The target is small ribosomal subunit protein bS18c.

Target sequence: MNKSRRSSRRRSPSIRSHESIDYKNTTLLRRFVSEQGKILSRRMNRLTSKQQRLVATAVKRARILALLPFSNNEN

Starting antibody Fv, numbered sequentially along each chain: VH: QVQLVQSGAEVKKPGASVKVSCKASGYTFTEALINWVRQAPGQGLEWIGWILIEDGYTKYNEKFKGRVTMTRDTSISTAYMELSRLRSDDTAVYYCATSYIEGDSLKEYWGQGTLVTVSS VL: DIQMTQSPSSLSASVGDRVTITCKASQNIGSWLAWFQQKPGKAPKALIYSASTLYSGVPSRFSGSGSGTDFTLTISSLQPEDFATYYCQQQLNGIITFGQGTKLEIK

A model of the two together, with the target as the first chain:
């Protein structure tokens, strides 16, 4: 039974209070992007509406700078 | 309609500086990155650097570090590139190019170019 | 310090021909490669980004392929307006380097 596992893993905040959403912080941004390169939905990312907008903006800037890939449009 | 309009041609003496402007319209200027690229007569394209408009962060080609400064004025949607201590091999057409994302697609548009001639 | 080498430096072809231009990077750049077209006296025009994605409005006769170090631009059936100089561009980690260009001339 993994009741304890769900409780301890699921409750971590998606973005800690000291983390800044920044286009140069690709380690952070990759947590919010799928393997196909798509920005995950706000619900999947467990973000506030403000956080999701900041992530989307930062990901777009990172793509322009070739720090993150563009999404794969095959699907 | 996206448009980048650059300042006019300039003639400079060695040792002088030049500041080329690039006025943008038809898109949200602050969402974009502006590249500066030059082309000497009969030669290929050479990257000078870029500026990320929202925060003014810049990256320069090492060849130009110490001689180039890129700035912008968001109130008039204009980017600038200043090259100092000019020499004859700086004679080139200087282009600005804007890159931004609309939806999931990259957009890129180029200015008309600015000829800078450096002669004694 | 990434160098981009295009082949050939120039070529001649006829309208309707299939043309392939190659670009080789001095190190692995993933898929961070773009292609540009330039006609004499004009600014470059972007054709392809991320190695294979066409910019909006670029005719489907243009295609790009490759990853790592070896990249190709293909024009499946040349049109009169395709005679130009073509440049590849890498942008790994925000550093940009152009290839030396490939001049495509009418035969």
């Amino acid at each position: 039974m993994n009741k304890s596992r769900r409780s301890s893993r699921r409750r971590s905040p998606s973005i800690r209070s000291h983390e800044s959403i920044d286009y140069k912080n690709t380690t952070l941004l990759r947590r919010f992007v799928s393997e196909q390169g798509k920005i995950l939905s706000r619900r999947m990312n467990r973000l506030t509406s403000k956080q999701q907008r900041l992530v989307a903006t930062a990901v777009k800037r990172a793509r322009i700078l070739a720090l993150l890939p563009f999404s794969n449009n095959e699907n | 309609q996206v448009q980048l309009v650059q300042s006019g041609a300039e003639v400079k003496k060695p040792g002088a500086s030049v500041k080329v402007s690039c006025k943008a319209s038809g898109y949200t200027f602050t969402e974009a990155l502006i590249n500066w690229v030059r082309q000497a007569p009969g030669q290929g394209l050479e990257w000078i650097g870029w500026i990320l408009i929202e925060d003014g962060y810049t990256k320069y080609n090492e060849k130009f570090k110490g001689r180039v400064t890129m700035t912008r004025d968001t109130s008039i949607s204009t980017a600038y590139m200043e090259l100092s201590r000019l020499r004859s091999d700086d004679t080139a057409v200087y282009y600005c190019a804007t890159s931004y994302i609309e939806g999931d697609s990259l957009k890129e548009y180029w200015g008309q170019g600015t000829l800078v001639t450096v002669s004694s | 310090d990434i160098q981009m080498t295009q082949s050939p430096s120039s070529l001649s072809a006829s309208v309707g021909d299939r043309v392939t231009i190659t670009c080789k990077a001095s190190q692995n750049i993933g898929s961070w490669l773009a292609w540009f077209q330039q006609k004499p006296g004009k600014a470059p025009k972007a054709l392809i980004y991320s190695a294979s994605t066409l910019y909006s409005g670029v005719p489907s006769r243009f295609s790009g392929s490759g990853s790592g170090t070896d990249f190709t631009l293909t024009i499946s059936s040349l049109q009169p307006e395709d005679f130009a100089t073509y440049y590849c561009q890498q942008q790994l980690n925000g550093i940009i380097t152009f290839g030396q260009g490939t001049k495509l001339e009418i035969k």

All structures and effects on binding described here are computed predictions, not measurements.

## Candidate 1: heavy-chain S99M

S99M makes predicted binding essentially no different. Heavy-chain Ser99, in CDR-H3, only grazes target Ile64, whereas the longer methionine packs against it. The added nonpolar contact brings no evident benefit, so the parent sequence, meaning the best design so far, keeps serine.

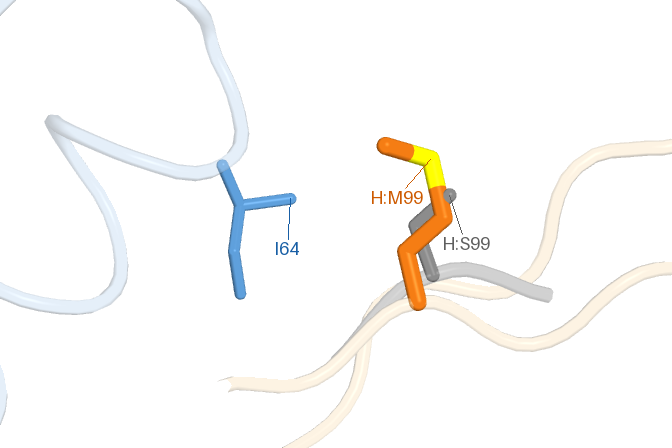
Heavy-chain S99M beside target Ile64, with the old side chain gray, the new one orange and target residues blue. In every panel, a dashed line is a polar contact in that particular model; the discussion ignores those that don't recur across predictions.

## Candidate 2: heavy-chain D55L

With D55L, the antibody is predicted to bind more tightly. Heavy-chain Asp55, in CDR-H2, hardly reaches target Tyr23, but leucine lies against both Tyr23 and Arg61. It probably covers the aromatic ring and the arginine's aliphatic stem, outweighing the packing that heavy-chain Glu54 loses with Arg61. D55L enters the parent sequence.

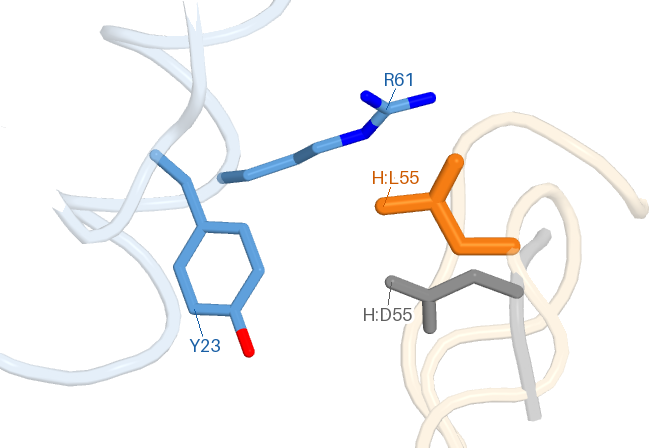
Heavy-chain D55L with target Tyr23 and Arg61.

## Candidate 3: heavy-chain K107L

For K107L, modelled binding deteriorates sharply relative to the parent sequence. Heavy-chain Lys107, in CDR-H3, has no persistent contact with the target, yet the mutant cannot be placed reliably. The contacts do not explain this loss, and lysine stays.

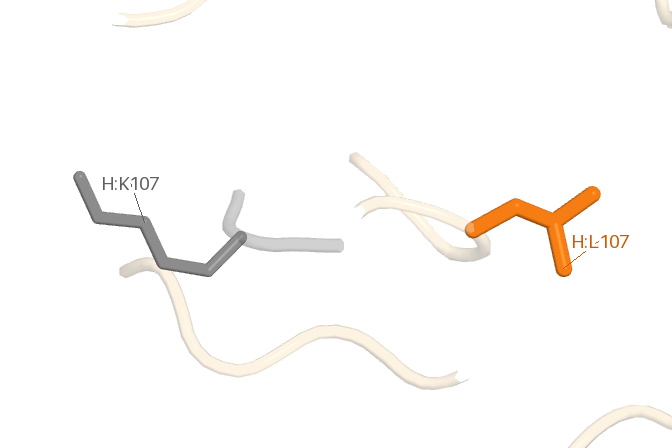
Heavy-chain K107L laid onto the parent's pose, with no target residue near enough to draw.

## Candidate 4: heavy-chain L55W

Our model suggests that L55W severely hinders recognition of the target. Heavy-chain Leu55 fits against target Tyr23 and Arg61, while tryptophan leaves the binding geometry uncertain. Its rigid indole may be too large for this site. Leucine is retained.

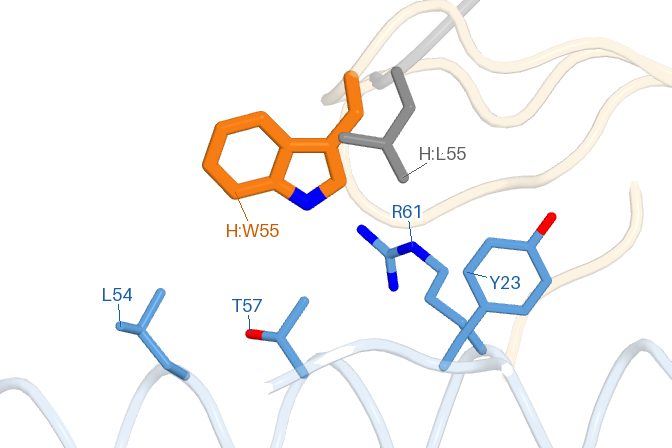
Heavy-chain L55W with target Tyr23, Leu54, Thr57 and Arg61.

## Candidate 5: heavy-chain L52V

According to the prediction, L52V makes the antibody worse at holding the target. Heavy-chain Leu52, in CDR-H2, spans target Tyr23 and Arg61, but valine meets only Tyr23. Since both side chains are hydrophobic, the likely cause is valine's shorter reach. The mutation is set aside.

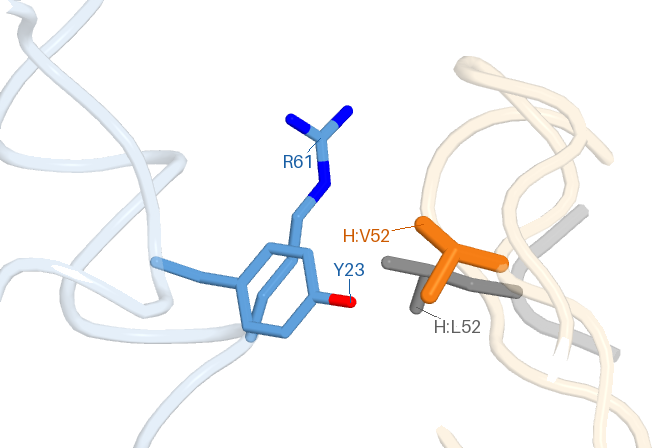
Heavy-chain L52V with target Tyr23 and Arg61.

## Candidate 6: heavy-chain L33E

Consider L33E: relative to the parent sequence, predicted affinity is greatly lowered. Heavy-chain Leu33, in CDR-H1, rests on the target's helical residues Ile64 and Leu65. Glutamate yields no dependable complex, plausibly because burying a carboxylate against hydrocarbon strips away its water without supplying a polar partner. Leucine stays.

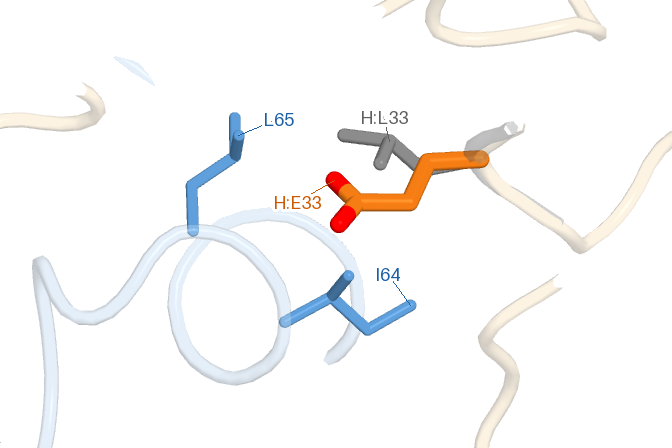
Heavy-chain L33E laid onto the parent's pose, with target Ile64 and Leu65.

## Candidate 7: light-chain N93Y

N93Y leaves computed binding about the same. Light-chain Asn93, in CDR-L3, brushes target Leu65, Ala66 and Leu67, and tyrosine forms no lasting contact. Such marginal contacts apparently cost little to lose. The parent sequence is unchanged.

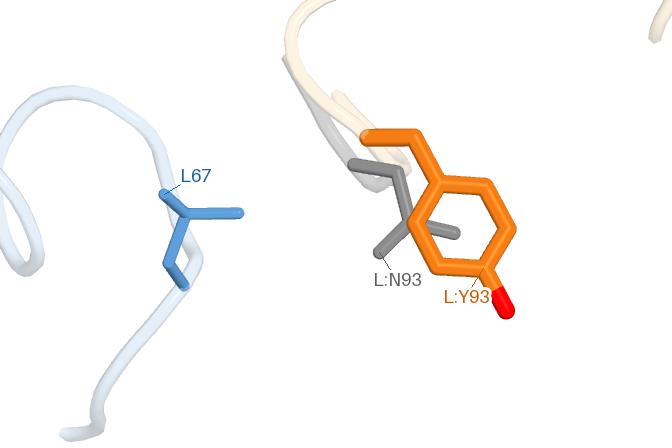
Light-chain N93Y with target Leu67.

## Candidate 8: heavy-chain L106F

With L106F, the antibody is expected to bind more loosely. Heavy-chain Leu106, in CDR-H3, sits against target Phe70. Phenylalanine keeps that contact and also reaches target Ile64, so lost contact is not the explanation. The flat ring may simply fit less comfortably, and leucine is kept.

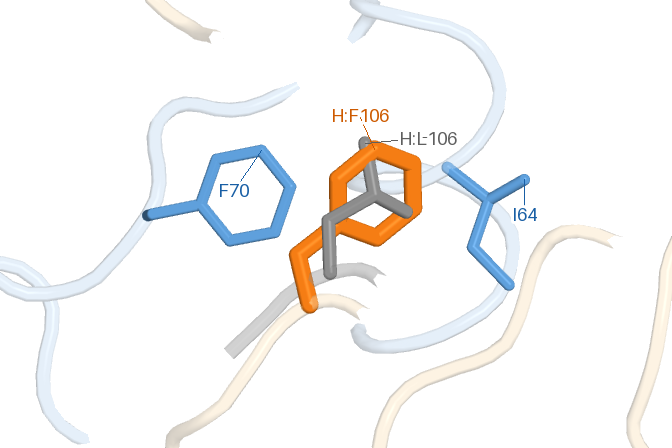
Heavy-chain L106F with target Ile64 and Phe70.

## Candidate 9: heavy-chain L52T

For L52T, predicted binding deteriorates greatly. Where heavy-chain Leu52 engages target Tyr23 and Arg61, threonine gives no trustworthy arrangement. Threonine resembles valine with a hydroxyl replacing one methyl, so its larger penalty suggests that polarity compounds the loss of reach. Leucine remains.

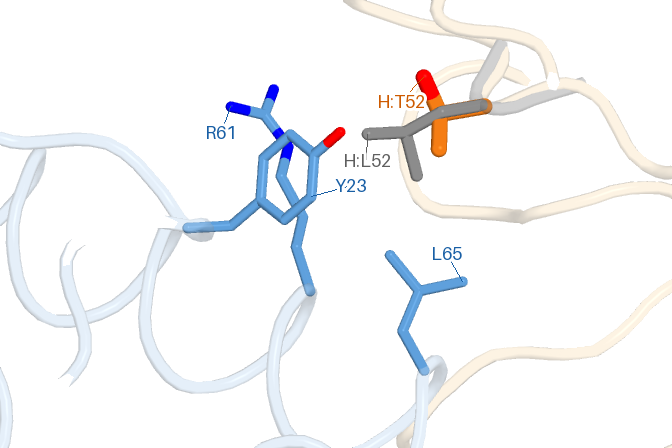
Heavy-chain L52T laid onto the parent's pose, with target Tyr23, Arg61 and Leu65.

## Candidate 10: heavy-chain S99W

Our model suggests that S99W hinders recognition of the target. Like methionine, tryptophan turns the glancing contact of heavy-chain Ser99 with target Ile64 into packing. Neither gains from it, and the bulky ring may crowd a space to which flexible methionine can adapt. Serine is retained.

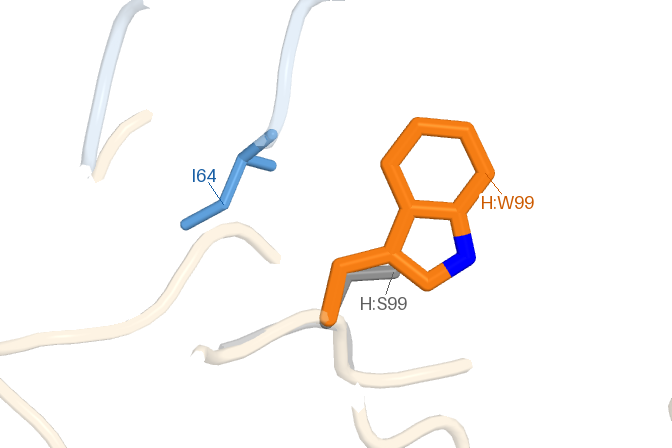
Heavy-chain S99W with target Ile64.

## Candidate 11: light-chain W32Y

According to the prediction, W32Y makes the antibody about as good at holding the target. Light-chain Trp32, in CDR-L1, covers target loop residues Ala66, Leu68 and Pro69, whereas tyrosine retains only Ala66. A smaller aromatic ring seems sufficient, but it offers no advantage and is not adopted.

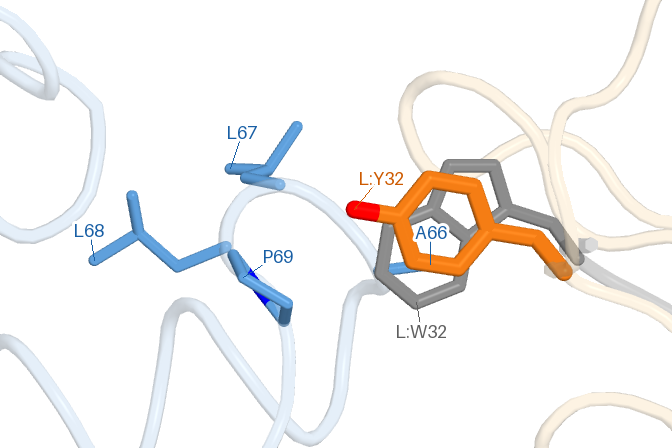
Light-chain W32Y with target Ala66, Leu67, Leu68 and Pro69.

## Candidate 12: heavy-chain Y57D

Consider Y57D: relative to the parent sequence, predicted affinity is raised. Heavy-chain Tyr57, in CDR-H2, leans on target Tyr23. Aspartate preserves that packing and adds a hydrogen bond, and a carboxylate is well suited to accept one from a tyrosine hydroxyl. This gain appears to outweigh the loss of a backbone hydrogen bond between light-chain Gly94 and target Leu65. Y57D joins D55L in the parent sequence.

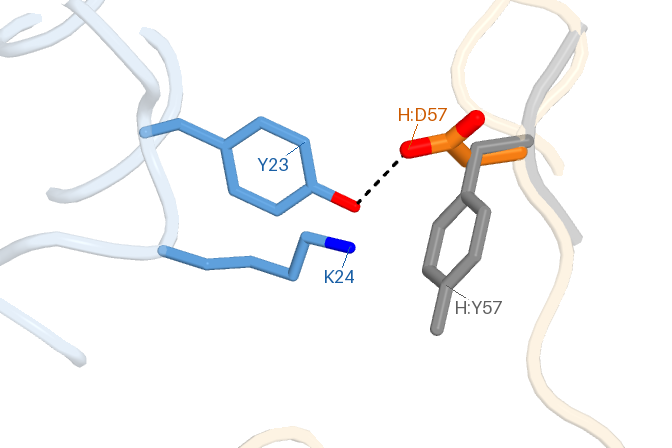
Heavy-chain Y57D with target Tyr23 and Lys24.

## Candidate 13: heavy-chain L55D

The reversion L55D makes predicted binding weaker. Heavy-chain Asp55 forms a salt bridge with target Arg61 but gives up leucine's packing against Tyr23 and Arg61. Heavy-chain Asp57 also stops packing against Tyr23, while light-chain Gly94 regains its backbone bond to target Leu65. The polar gains apparently cannot replace the lost packing, so leucine stays.

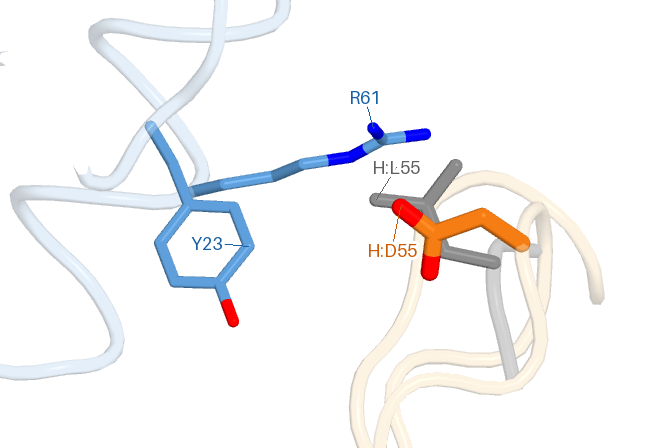
Heavy-chain L55D with target Tyr23 and Arg61.

## Candidate 14: light-chain G94I

With G94I, the antibody is modelled to bind much like the parent sequence. Light-chain Gly94, in CDR-L3, only skims target Leu65 and Leu67, while isoleucine settles against both. The hydrophobic match is reasonable, but any gain may be offset by losing glycine's backbone freedom. Glycine is kept.

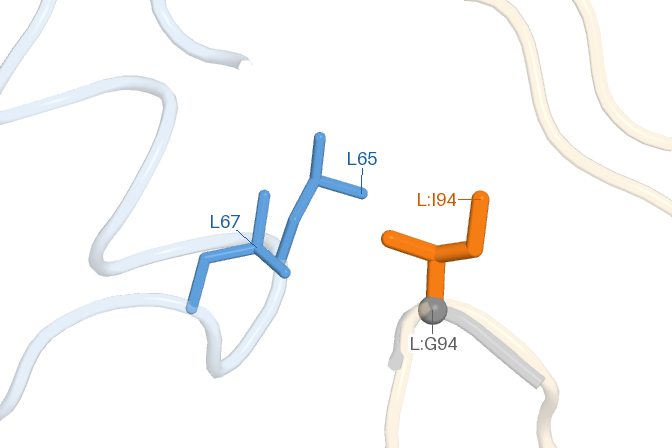
Light-chain G94I with target Leu65 and Leu67.

## Candidate 15: heavy-chain L106S

For L106S, computed binding deteriorates. Heavy-chain Ser106 still contacts target Phe70, as leucine does, but a small polar side chain probably covers the ring less well. Together with L106F, this suggests a preference for a medium-sized aliphatic residue. Leucine remains.

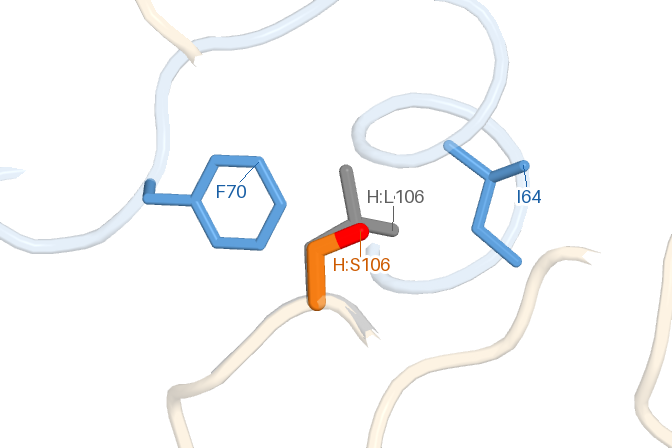
Heavy-chain L106S with target Ile64 and Phe70.

## Candidate 16: heavy-chain E54D

Our model suggests that E54D has little effect on recognition of the target. Heavy-chain Glu54, in CDR-H2, forms a salt bridge with target Arg61, and aspartate does likewise. The flexible arginine presumably accommodates an acid shorter by one methylene. The parent sequence keeps glutamate.

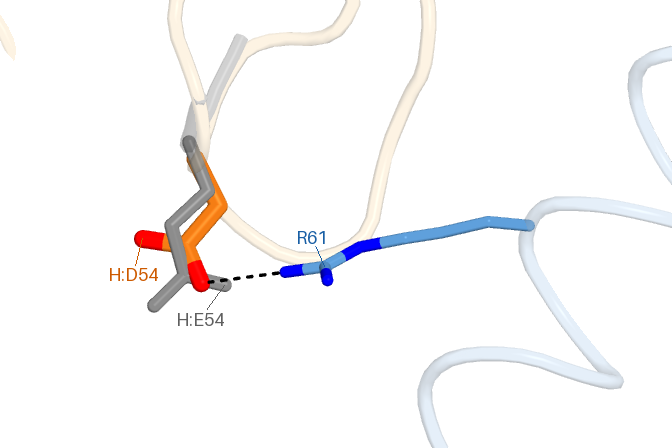
Heavy-chain E54D with target Arg61.

## Candidate 17: heavy-chain W50Q

According to the prediction, W50Q makes the antibody worse at holding the target. Heavy-chain Trp50, in CDR-H2, presses against target Leu65, which glutamine scarcely reaches. Light-chain Gln91 also loses its packing with Leu65. The broad indole likely helps enclose this leucine in a way that a slender amide cannot, and tryptophan is retained.

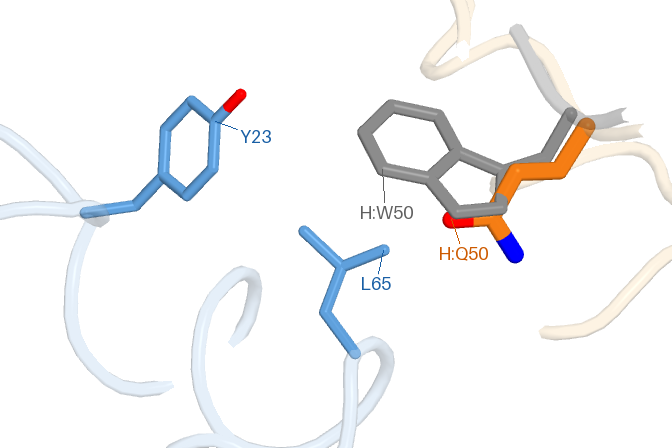
Heavy-chain W50Q with target Tyr23 and Leu65.

## The resulting design

The best design carries heavy-chain D55L+Y57D. It is predicted to bind far better than the starting antibody, although confidence in its modelled interface is moderate.

Final sequence: VH: QVQLVQSGAEVKKPGASVKVSCKASGYTFTEALINWVRQAPGQGLEWIGWILIELGDTKYNEKFKGRVTMTRDTSISTAYMELSRLRSDDTAVYYCATSYIEGDSLKEYWGQGTLVTVSS VL: DIQMTQSPSSLSASVGDRVTITCKASQNIGSWLAWFQQKPGKAPKALIYSASTLYSGVPSRFSGSGSGTDFTLTISSLQPEDFATYYCQQQLNGIITFGQGTKLEIK

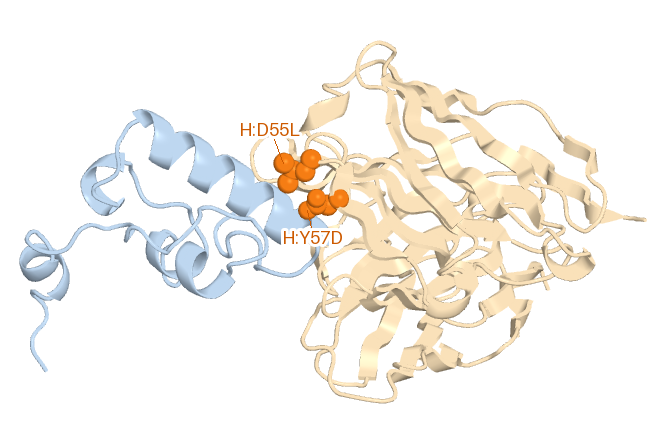
The final complex, with the target pale blue, the antibody pale orange and the side chains from heavy-chain D55L+Y57D as orange spheres.

Around target Tyr23 and Arg61, the predictions favor leucines at heavy-chain positions 52 and 55, flanked by acids: Asp57 hydrogen-bonds to the tyrosine, and either glutamate or aspartate at position 54 pairs with the arginine. Over target Ile64, Leu65 and Phe70, they favor the nonpolar surfaces of heavy-chain Leu33, Trp50 and Leu106. Heavy-chain Ile101 and light-chain Tyr49 and Gln91 also line the interface, but their preferences are untested. Light-chain position 32 accepts either tryptophan or tyrosine, and the mutations tried at light-chain positions 93 and 94 are neutral.

In the heavy chain, the predictions disfavor an acid at position 33, smaller or more polar residues at 50, 52 and 106, aspartate at 55, and bulky aromatics at 55, 99 and 106. They also favor keeping heavy-chain Lys107, despite its lack of a stable contact. Extra contact alone is not enough: the target is predicted to prefer hydrophobic side chains of fitting size, with polar partners placed beside them.